# Side-chain swaps in a minibinder against a Nocardiopsis anti-sigma factor

The target was an anti-sigma regulatory factor (Ser/Thr protein kinase) from Nocardiopsis, possibly a single domain of the full protein.

Target sequence: MHFTASPAGRPGQHPPLPRRVRTENARISAIDLPSADPADEGWYTAHVYRWAWDHVDERAGCADRVARIAVALVANAHRWTRSGLPQGQCELRIHRCRFDIAVSVTDQGTVPAPSGVCTFPVAGPGGGGLRTVDDLALYWDWQGGAGTPITVRALVDRHPR

Starting binder, 70 residues: PPEIFVTATYRGVDGKEHTVRVNMEEFGEIVARYKKVRPSDDNDLDEDEEEELKNMAHALVRAYKVLRRQ

Computed backbone of the complex, before any changes:
Amino acid sequence: MHFTASPAGRPGQHPPLPRRVRTENARISAIDLPSADPADEGWYTAHVYRWAWDHVDERAGCADRVARIAVALVANAHRWTRSGLPQGQCELRIHRCRFDIAVSVTDQGTVPAPSGVCTFPVAGPGGGGLRTVDDLALYWDWQGGAGTPITVRALVDRHPR
Amino acid sequence: PPEIFVTATYRGVDGKEHTVRVNMEEFGEIVARYKKVRPSDDNDLDEDEEEELKNMAHALVRAYKVLRRQ
């Protein structure tokens, strides 16, 4: 199973991934996530899901949406940017605000295509791995590009729908 | 090309439903204002005004998502 819905989660059956956990203040949690070996993809995905779930101050519905978005954003960074290469990393950040929760991932920038044309990794509606984000988030956008770090940020409504 | 408008309804501070129709520039300004206010840092709105801005911005964003998917 790549995803765990339980808030308690469970310990991974693999060695823990190297990571740095930062808490910048009472409302912001952040973690630096190194790229994963493909053999650890399932465990890595479950770990990201659990971390995000544990850092939401709302009940299961909102925590699930935040965690699923976090997984999708991290997967996007790994698929399209240097964050997915050996020695790559990204920052996952959760900001708990009054009306919503902001989930963001900052990557290490795109890898130019073989033709030399840089493409932005964020797919529009109906495309790629960010469809889950578009479905679950109230709003999302991005900043950056052209070989520079990109931050993709999604706002999640606290109220269950 | 025709100008795009987003129309949505939201609950105002008076407890009543209001309809707003905005072009894309006005839409962007409202979303930007909400993004600045949402962390509750350094803004001049009281709680009712913050909630009304949230209601309006949320309604417009939901309406835009429907429009974009057509």

The target's site spanned strands (including H95, D100, L138, Y139, L155 and D157), loops (including C97, R98 and F99) and a helical stretch bearing D134 and D135. The binder faced it with two helices.

Each round made one swap in the binder and compared the result with the incumbent, the best design so far. However plausible, all structures and binding effects here were predicted rather than measured.

## Round 1: P39F

Once P39F was made, the predicted interaction was severely undermined. In the binder's first helix, P39 had only grazed target R27, H95 and C97. The variant had no reliable binding pose, perhaps because its surroundings could not accommodate a large ring.

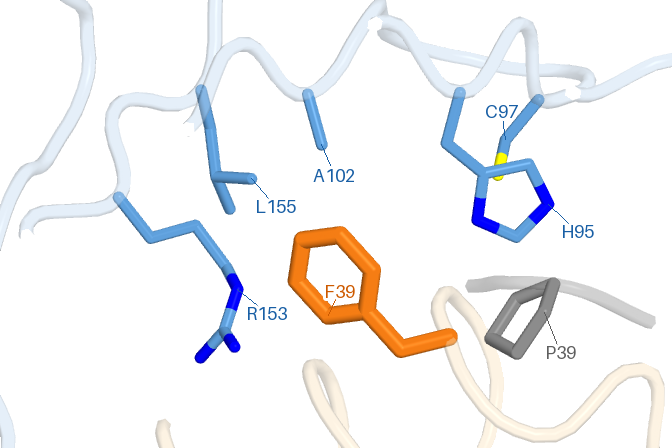
P39F laid onto the incumbent's pose near target H95, C97 and A102, with the old side chain gray, the new one orange and target residues blue. These views use one predicted model apiece and draw its polar contacts as dashes; the text follows the consensus of the predictions, so the two can differ.

## Round 2: R68F

After R68F, the binder was predicted to hold the target more loosely than the incumbent did. R68, in the second helix, had formed a salt bridge with target D134. An uncharged ring cannot supply that attraction, which may explain why the variant could not be placed with confidence.

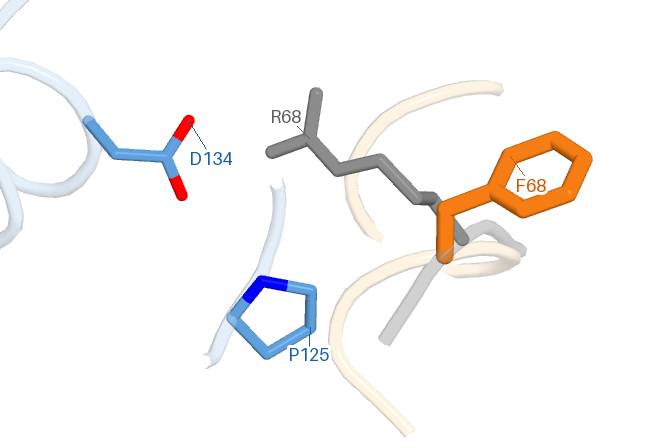
R68F beside target P125 and D134.

## Round 3: K65W

The predicted effect of K65W was much weaker binding. From the second helix, K65 had hydrogen-bonded to the backbone of target D134 and A137. The pose became uncertain, plausibly because bulky tryptophan could not reach backbone oxygens as a slender lysine could.

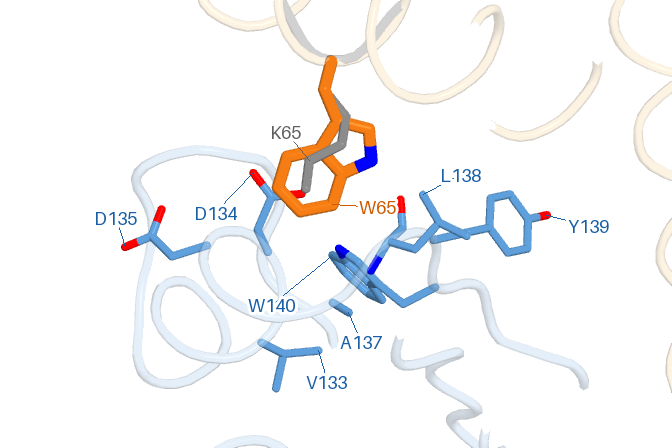
K65W laid onto the incumbent's pose near target D134, D135 and A137.

## Round 4: R68Y

With R68Y, modelled binding worsened sharply. Tyrosine offers a hydroxyl but no positive charge to pair with target D134, and no dependable pose emerged. Both aromatic swaps at this position thus suggested that the charge mattered.

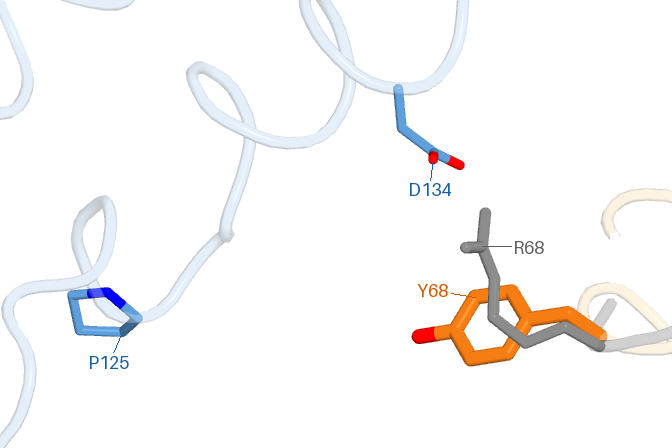
R68Y beside target P125 and D134.

## Round 5: E50D

What E50D produced was weaker predicted binding. E50, in the second helix, had formed a salt bridge with target R98 and rested against target F99. Aspartate keeps the charge but is one carbon shorter, so lost reach may have been what left the pose uncertain.

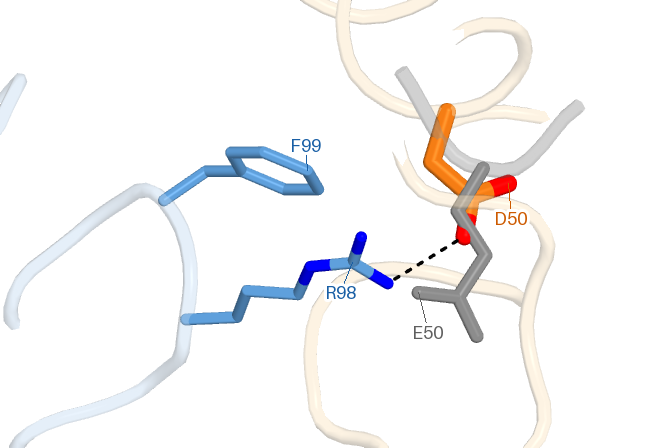
E50D beside target R98 and F99.

## Round 6: R38F

With R38F in place, the target was predicted to be engaged about as well as by the incumbent, which stayed. R38, in the first helix, had lain against target C97, D100 and L155, forming a salt bridge with D100. Phenylalanine kept only the C97 contact. New contacts elsewhere, including a hydrogen bond from binder H58 to target D100, may have compensated.

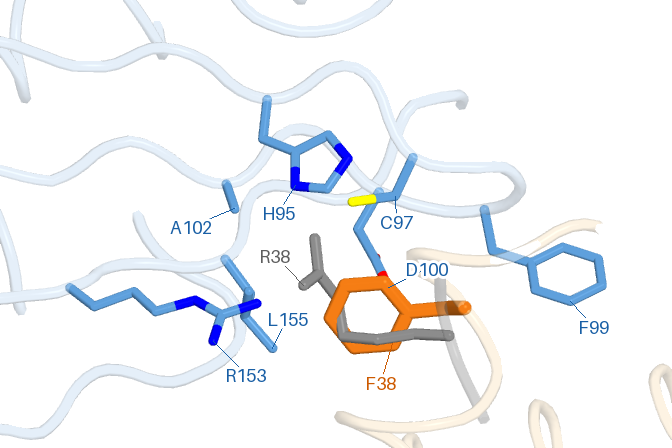
R38F among target C97, D100 and L155.

## Round 7: Y34A

Once Y34A was made, the computed interaction was greatly weakened. Y34, in the first helix, had hydrogen-bonded to target D100. Alanine removed both the hydroxyl and the ring that positioned it, and the absence of a trustworthy pose suggested that the tyrosine was an anchor.

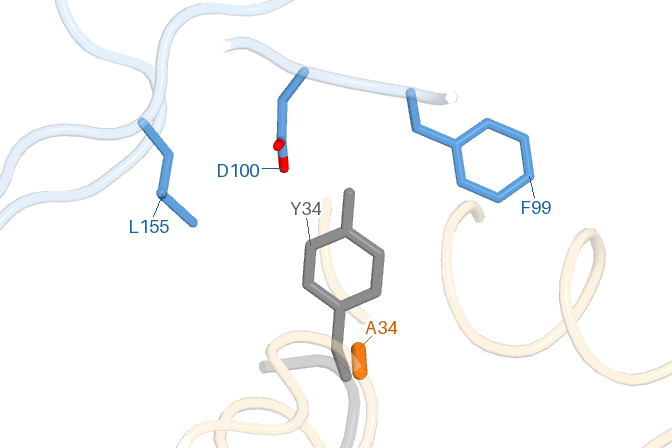
Y34A laid onto the incumbent's pose near target F99, D100 and L155.

## Round 8: R69V

After R69V, the binder's predicted grip was looser than the incumbent's. In the second helix, R69 had formed salt bridges with target D134 and D135 and a hydrogen bond to the D134 backbone. Short, nonpolar valine seemed ill suited to this acidic patch, and its pose was unresolved.

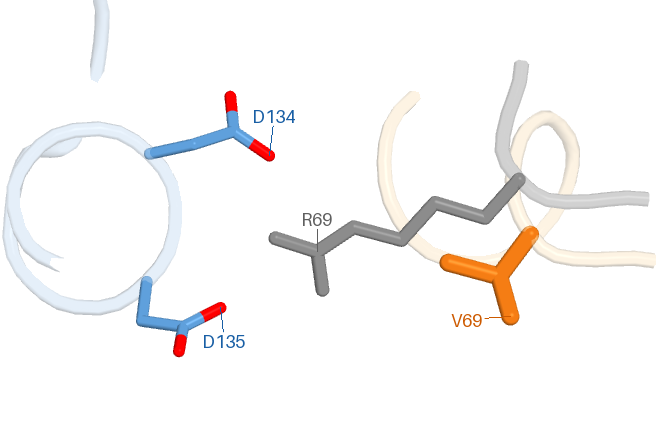
R69V beside target D134 and D135.

## Round 9: P39V

The expected effect of P39V was neither stronger nor weaker binding. Valine settled against target H95 and C97, which proline had only brushed, but binder R69 also came near the like-charged target R131. These changes may have cancelled out, and the swap was not kept.

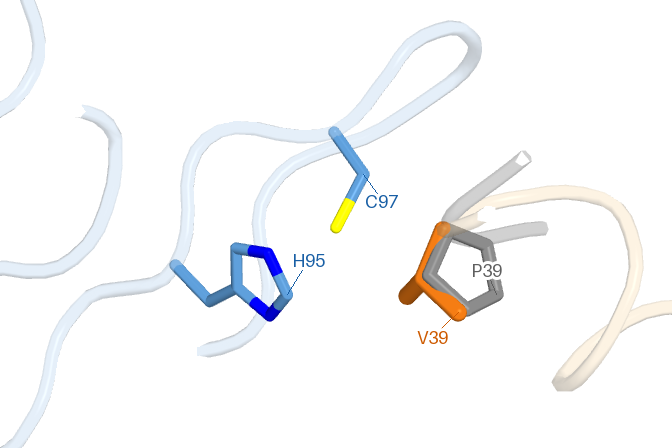
P39V beside target H95 and C97.

## Round 10: R62F

For R62F, the predicted consequence was far worse binding. R62, in the second helix, had leaned on target L138 and paired with target D157, despite lying near the positive target R161. Phenylalanine gave no reliable pose, suggesting that the salt bridge was worth more than relief from that repulsion.

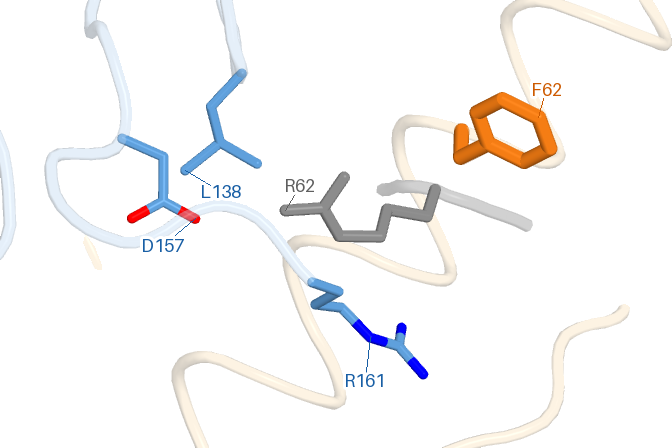
R62F among target L138, D157 and R161.

## Round 11: E50R

E50R produced much weaker binding in the prediction. The swap replaced the acidic partner of target R98 with another arginine, and the binder could not be reliably positioned. This particular incumbent may have depended on that salt bridge.

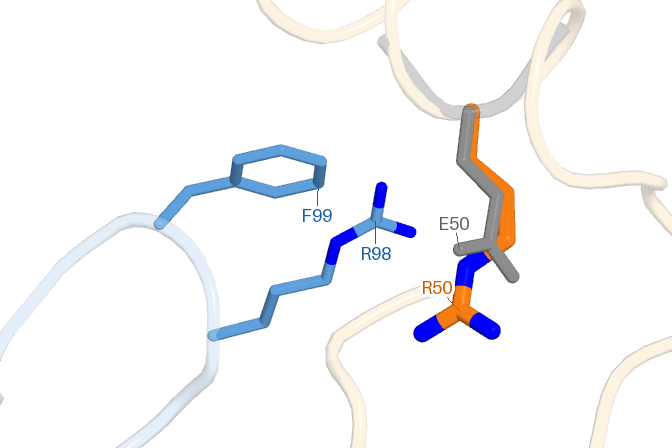
E50R laid onto the incumbent's pose near target R98 and F99.

## Round 12: K65V

With K65V in place, the modelled binder engaged the target far worse than the incumbent did. Valine's side chain cannot hydrogen-bond to the backbone of target D134 or A137, and the pose was again doubtful. Losses with both a small and a large replacement pointed to lysine's reach and amino group.

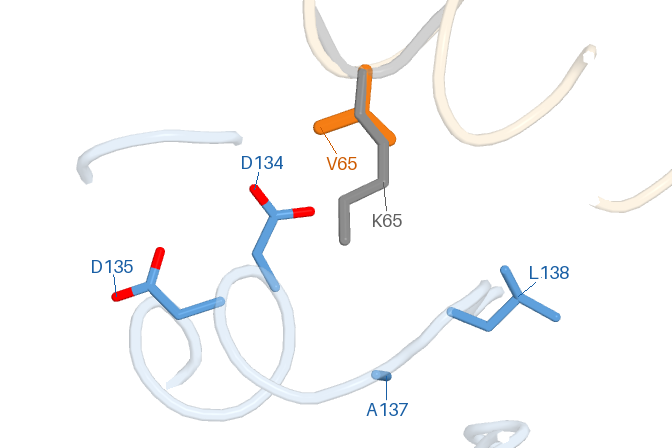
K65V laid onto the incumbent's pose near target D134, D135 and A137.

## Round 13: R38L

Once R38L was made, the predicted interaction was greatly strengthened, and this variant replaced the starting design as incumbent. Leucine gave up the salt bridge but, unlike phenylalanine, kept the packing against target C97, D100 and L155. Binder Y34 now also pressed against target D100, binder H58 hydrogen-bonded to target D100 and D157, and binder R62 no longer sat near target R161. The position apparently needed a nonpolar fit more than a charge.

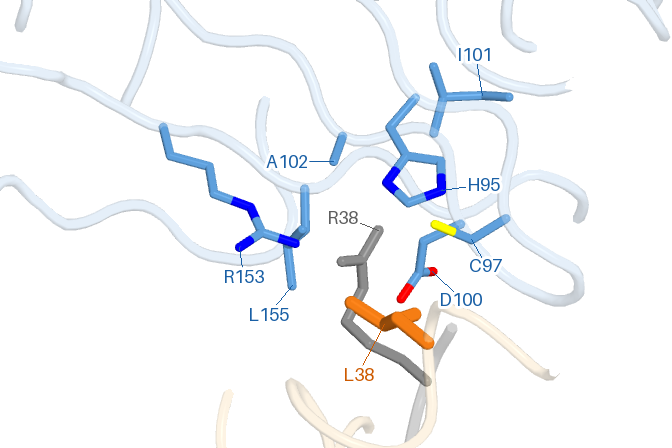
R38L among target C97, D100 and L155.

## Round 14: P39F

After P39F, the binder was predicted to hold on more tightly than the incumbent, and the swap was carried forward with R38L. Proline had touched only target H95, whereas the ring also reached target C97, A102 and R153. That packing seemingly outweighed binder R69 losing its backbone hydrogen bond and binder K35 approaching the positive target R153.

The same swap had fared badly in round 1, and the two backgrounds differed only at binder position 38. Leucine there may have left room for the ring that arginine did not.

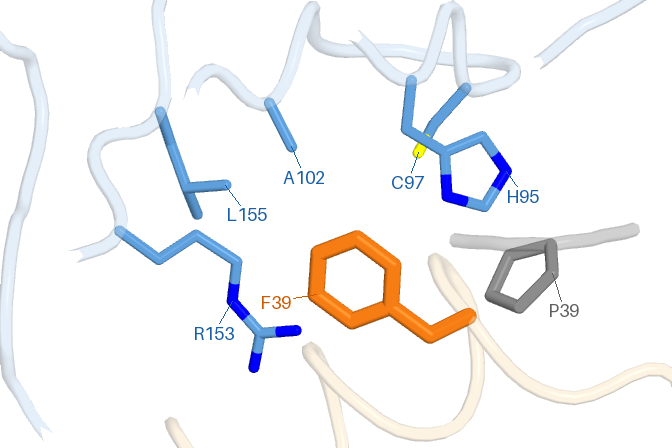
P39F among target H95, C97, A102 and R153.

## Round 15: L38F

The computed effect of L38F was much weaker binding. The ring lay against target F99 and abandoned leucine's contacts with target C97, D100 and L155. Binder E47 and E50 also lost their packing on target R98 and F99, respectively. As in round 6, phenylalanine seemed to lack the shape for this patch.

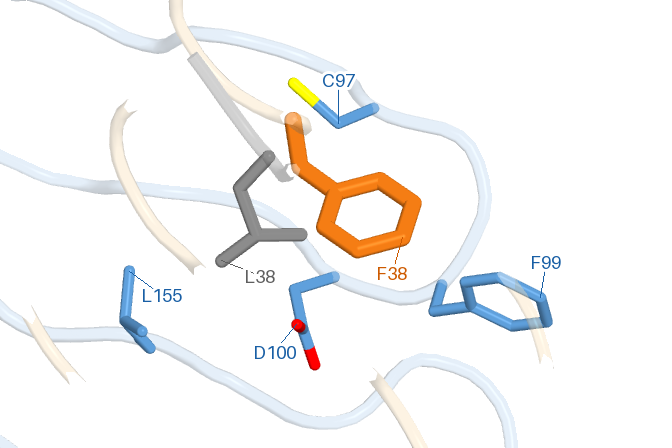
L38F among target C97, F99, D100 and L155.

## Round 16: H58R

With H58R, predicted binding worsened. In the second helix, H58 had hydrogen-bonded to target D100 and nestled against target L138 and D157. Arginine kept the L138 contact, formed salt bridges with both aspartates and bonded to the backbone of target F99. However, binder E47, E50 and E51 lost packing on the target's R98–F99 loop, so the local gains may have come at the expense of the helix's overall fit.

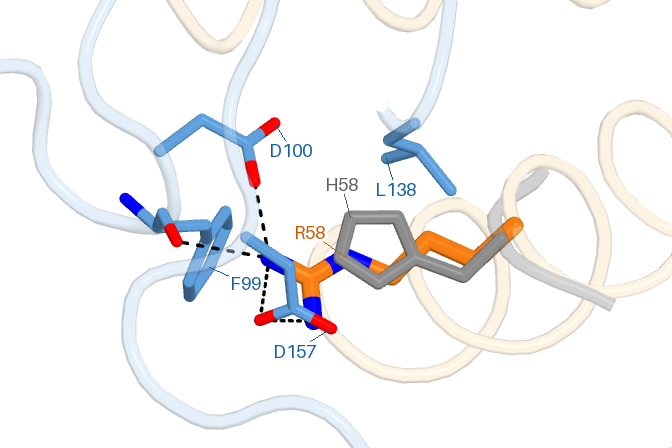
H58R among target F99, D100, L138 and D157.

## Round 17: Y34T

What Y34T produced was far weaker modelled binding. Threonine has a hydroxyl but was probably too short to reach target D100, and it made no lasting target contact. Binder L38 and F39 lost some packing too, suggesting that tyrosine helped seat the first helix.

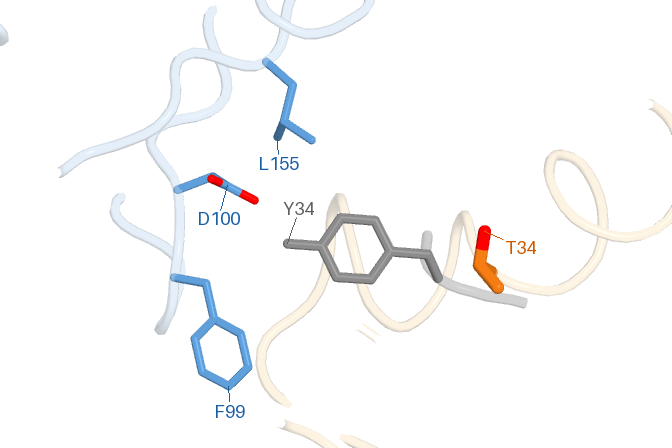
Y34T near target F99, D100 and L155.

## Round 18: E50K

With E50K in place, predicted engagement was about as good as the incumbent's, and the swap was not kept. Lysine stayed against target F99 but lost the salt bridge to target R98, which binder E47 took over. That handover may explain the contrast with E50D and E50R, although those were tested on the starting design, so side chain and background could not be separated.

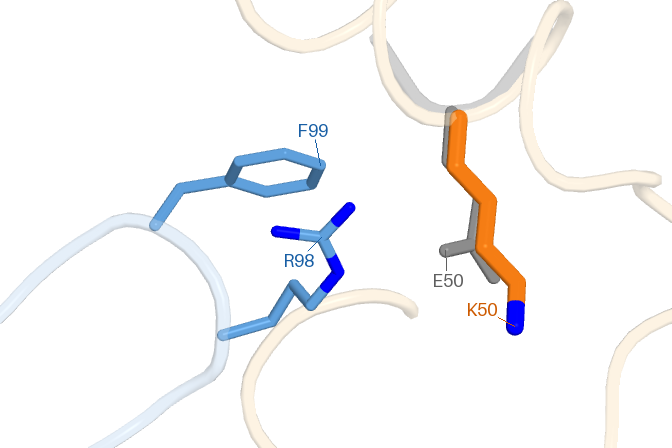
E50K beside target R98 and F99.

## The final design: R38L+P39F

The best design overall was R38L+P39F, with a confidently modelled interface and far better predicted binding than the start.

Final sequence: PPEIFVTATYRGVDGKEHTVRVNMEEFGEIVARYKKVLFSDDNDLDEDEEEELKNMAHALVRAYKVLRRQ

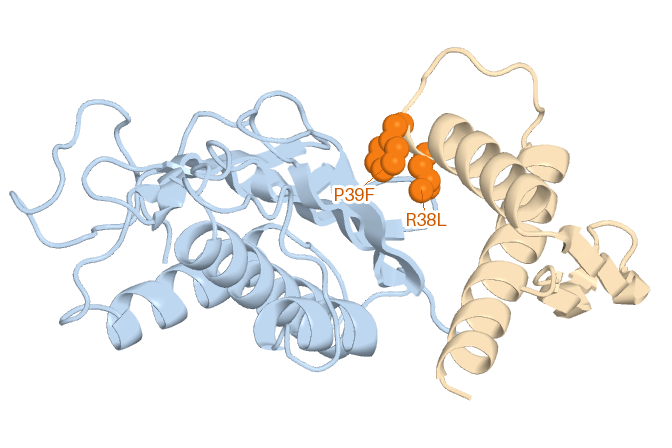
The whole final complex, with the target pale blue, the binder pale orange and the R38L+P39F side chains as orange spheres.

## What this target wants from a binder

On the binder's first helix, the predictions favored tyrosine at 34 to bond with target D100, and leucine at 38 to fit against target C97, D100 and L155. Phenylalanine at 39 extended the packing, but helped only alongside that leucine.

On the second helix, they favored histidine over arginine at 58, and long, positive side chains beyond it: R62 for target D157, and K65, R68 and R69 for the acidic groups and backbone around target D134 and D135. Glutamate at 50 suited target R98, though lysine was tolerated in the final background.

The swaps to avoid, by these predictions, were short side chains at 34, phenylalanine in place of leucine at 38 and, as tested on the starting design, aspartate or arginine at 50 and uncharged replacements at 62, 65, 68 or 69.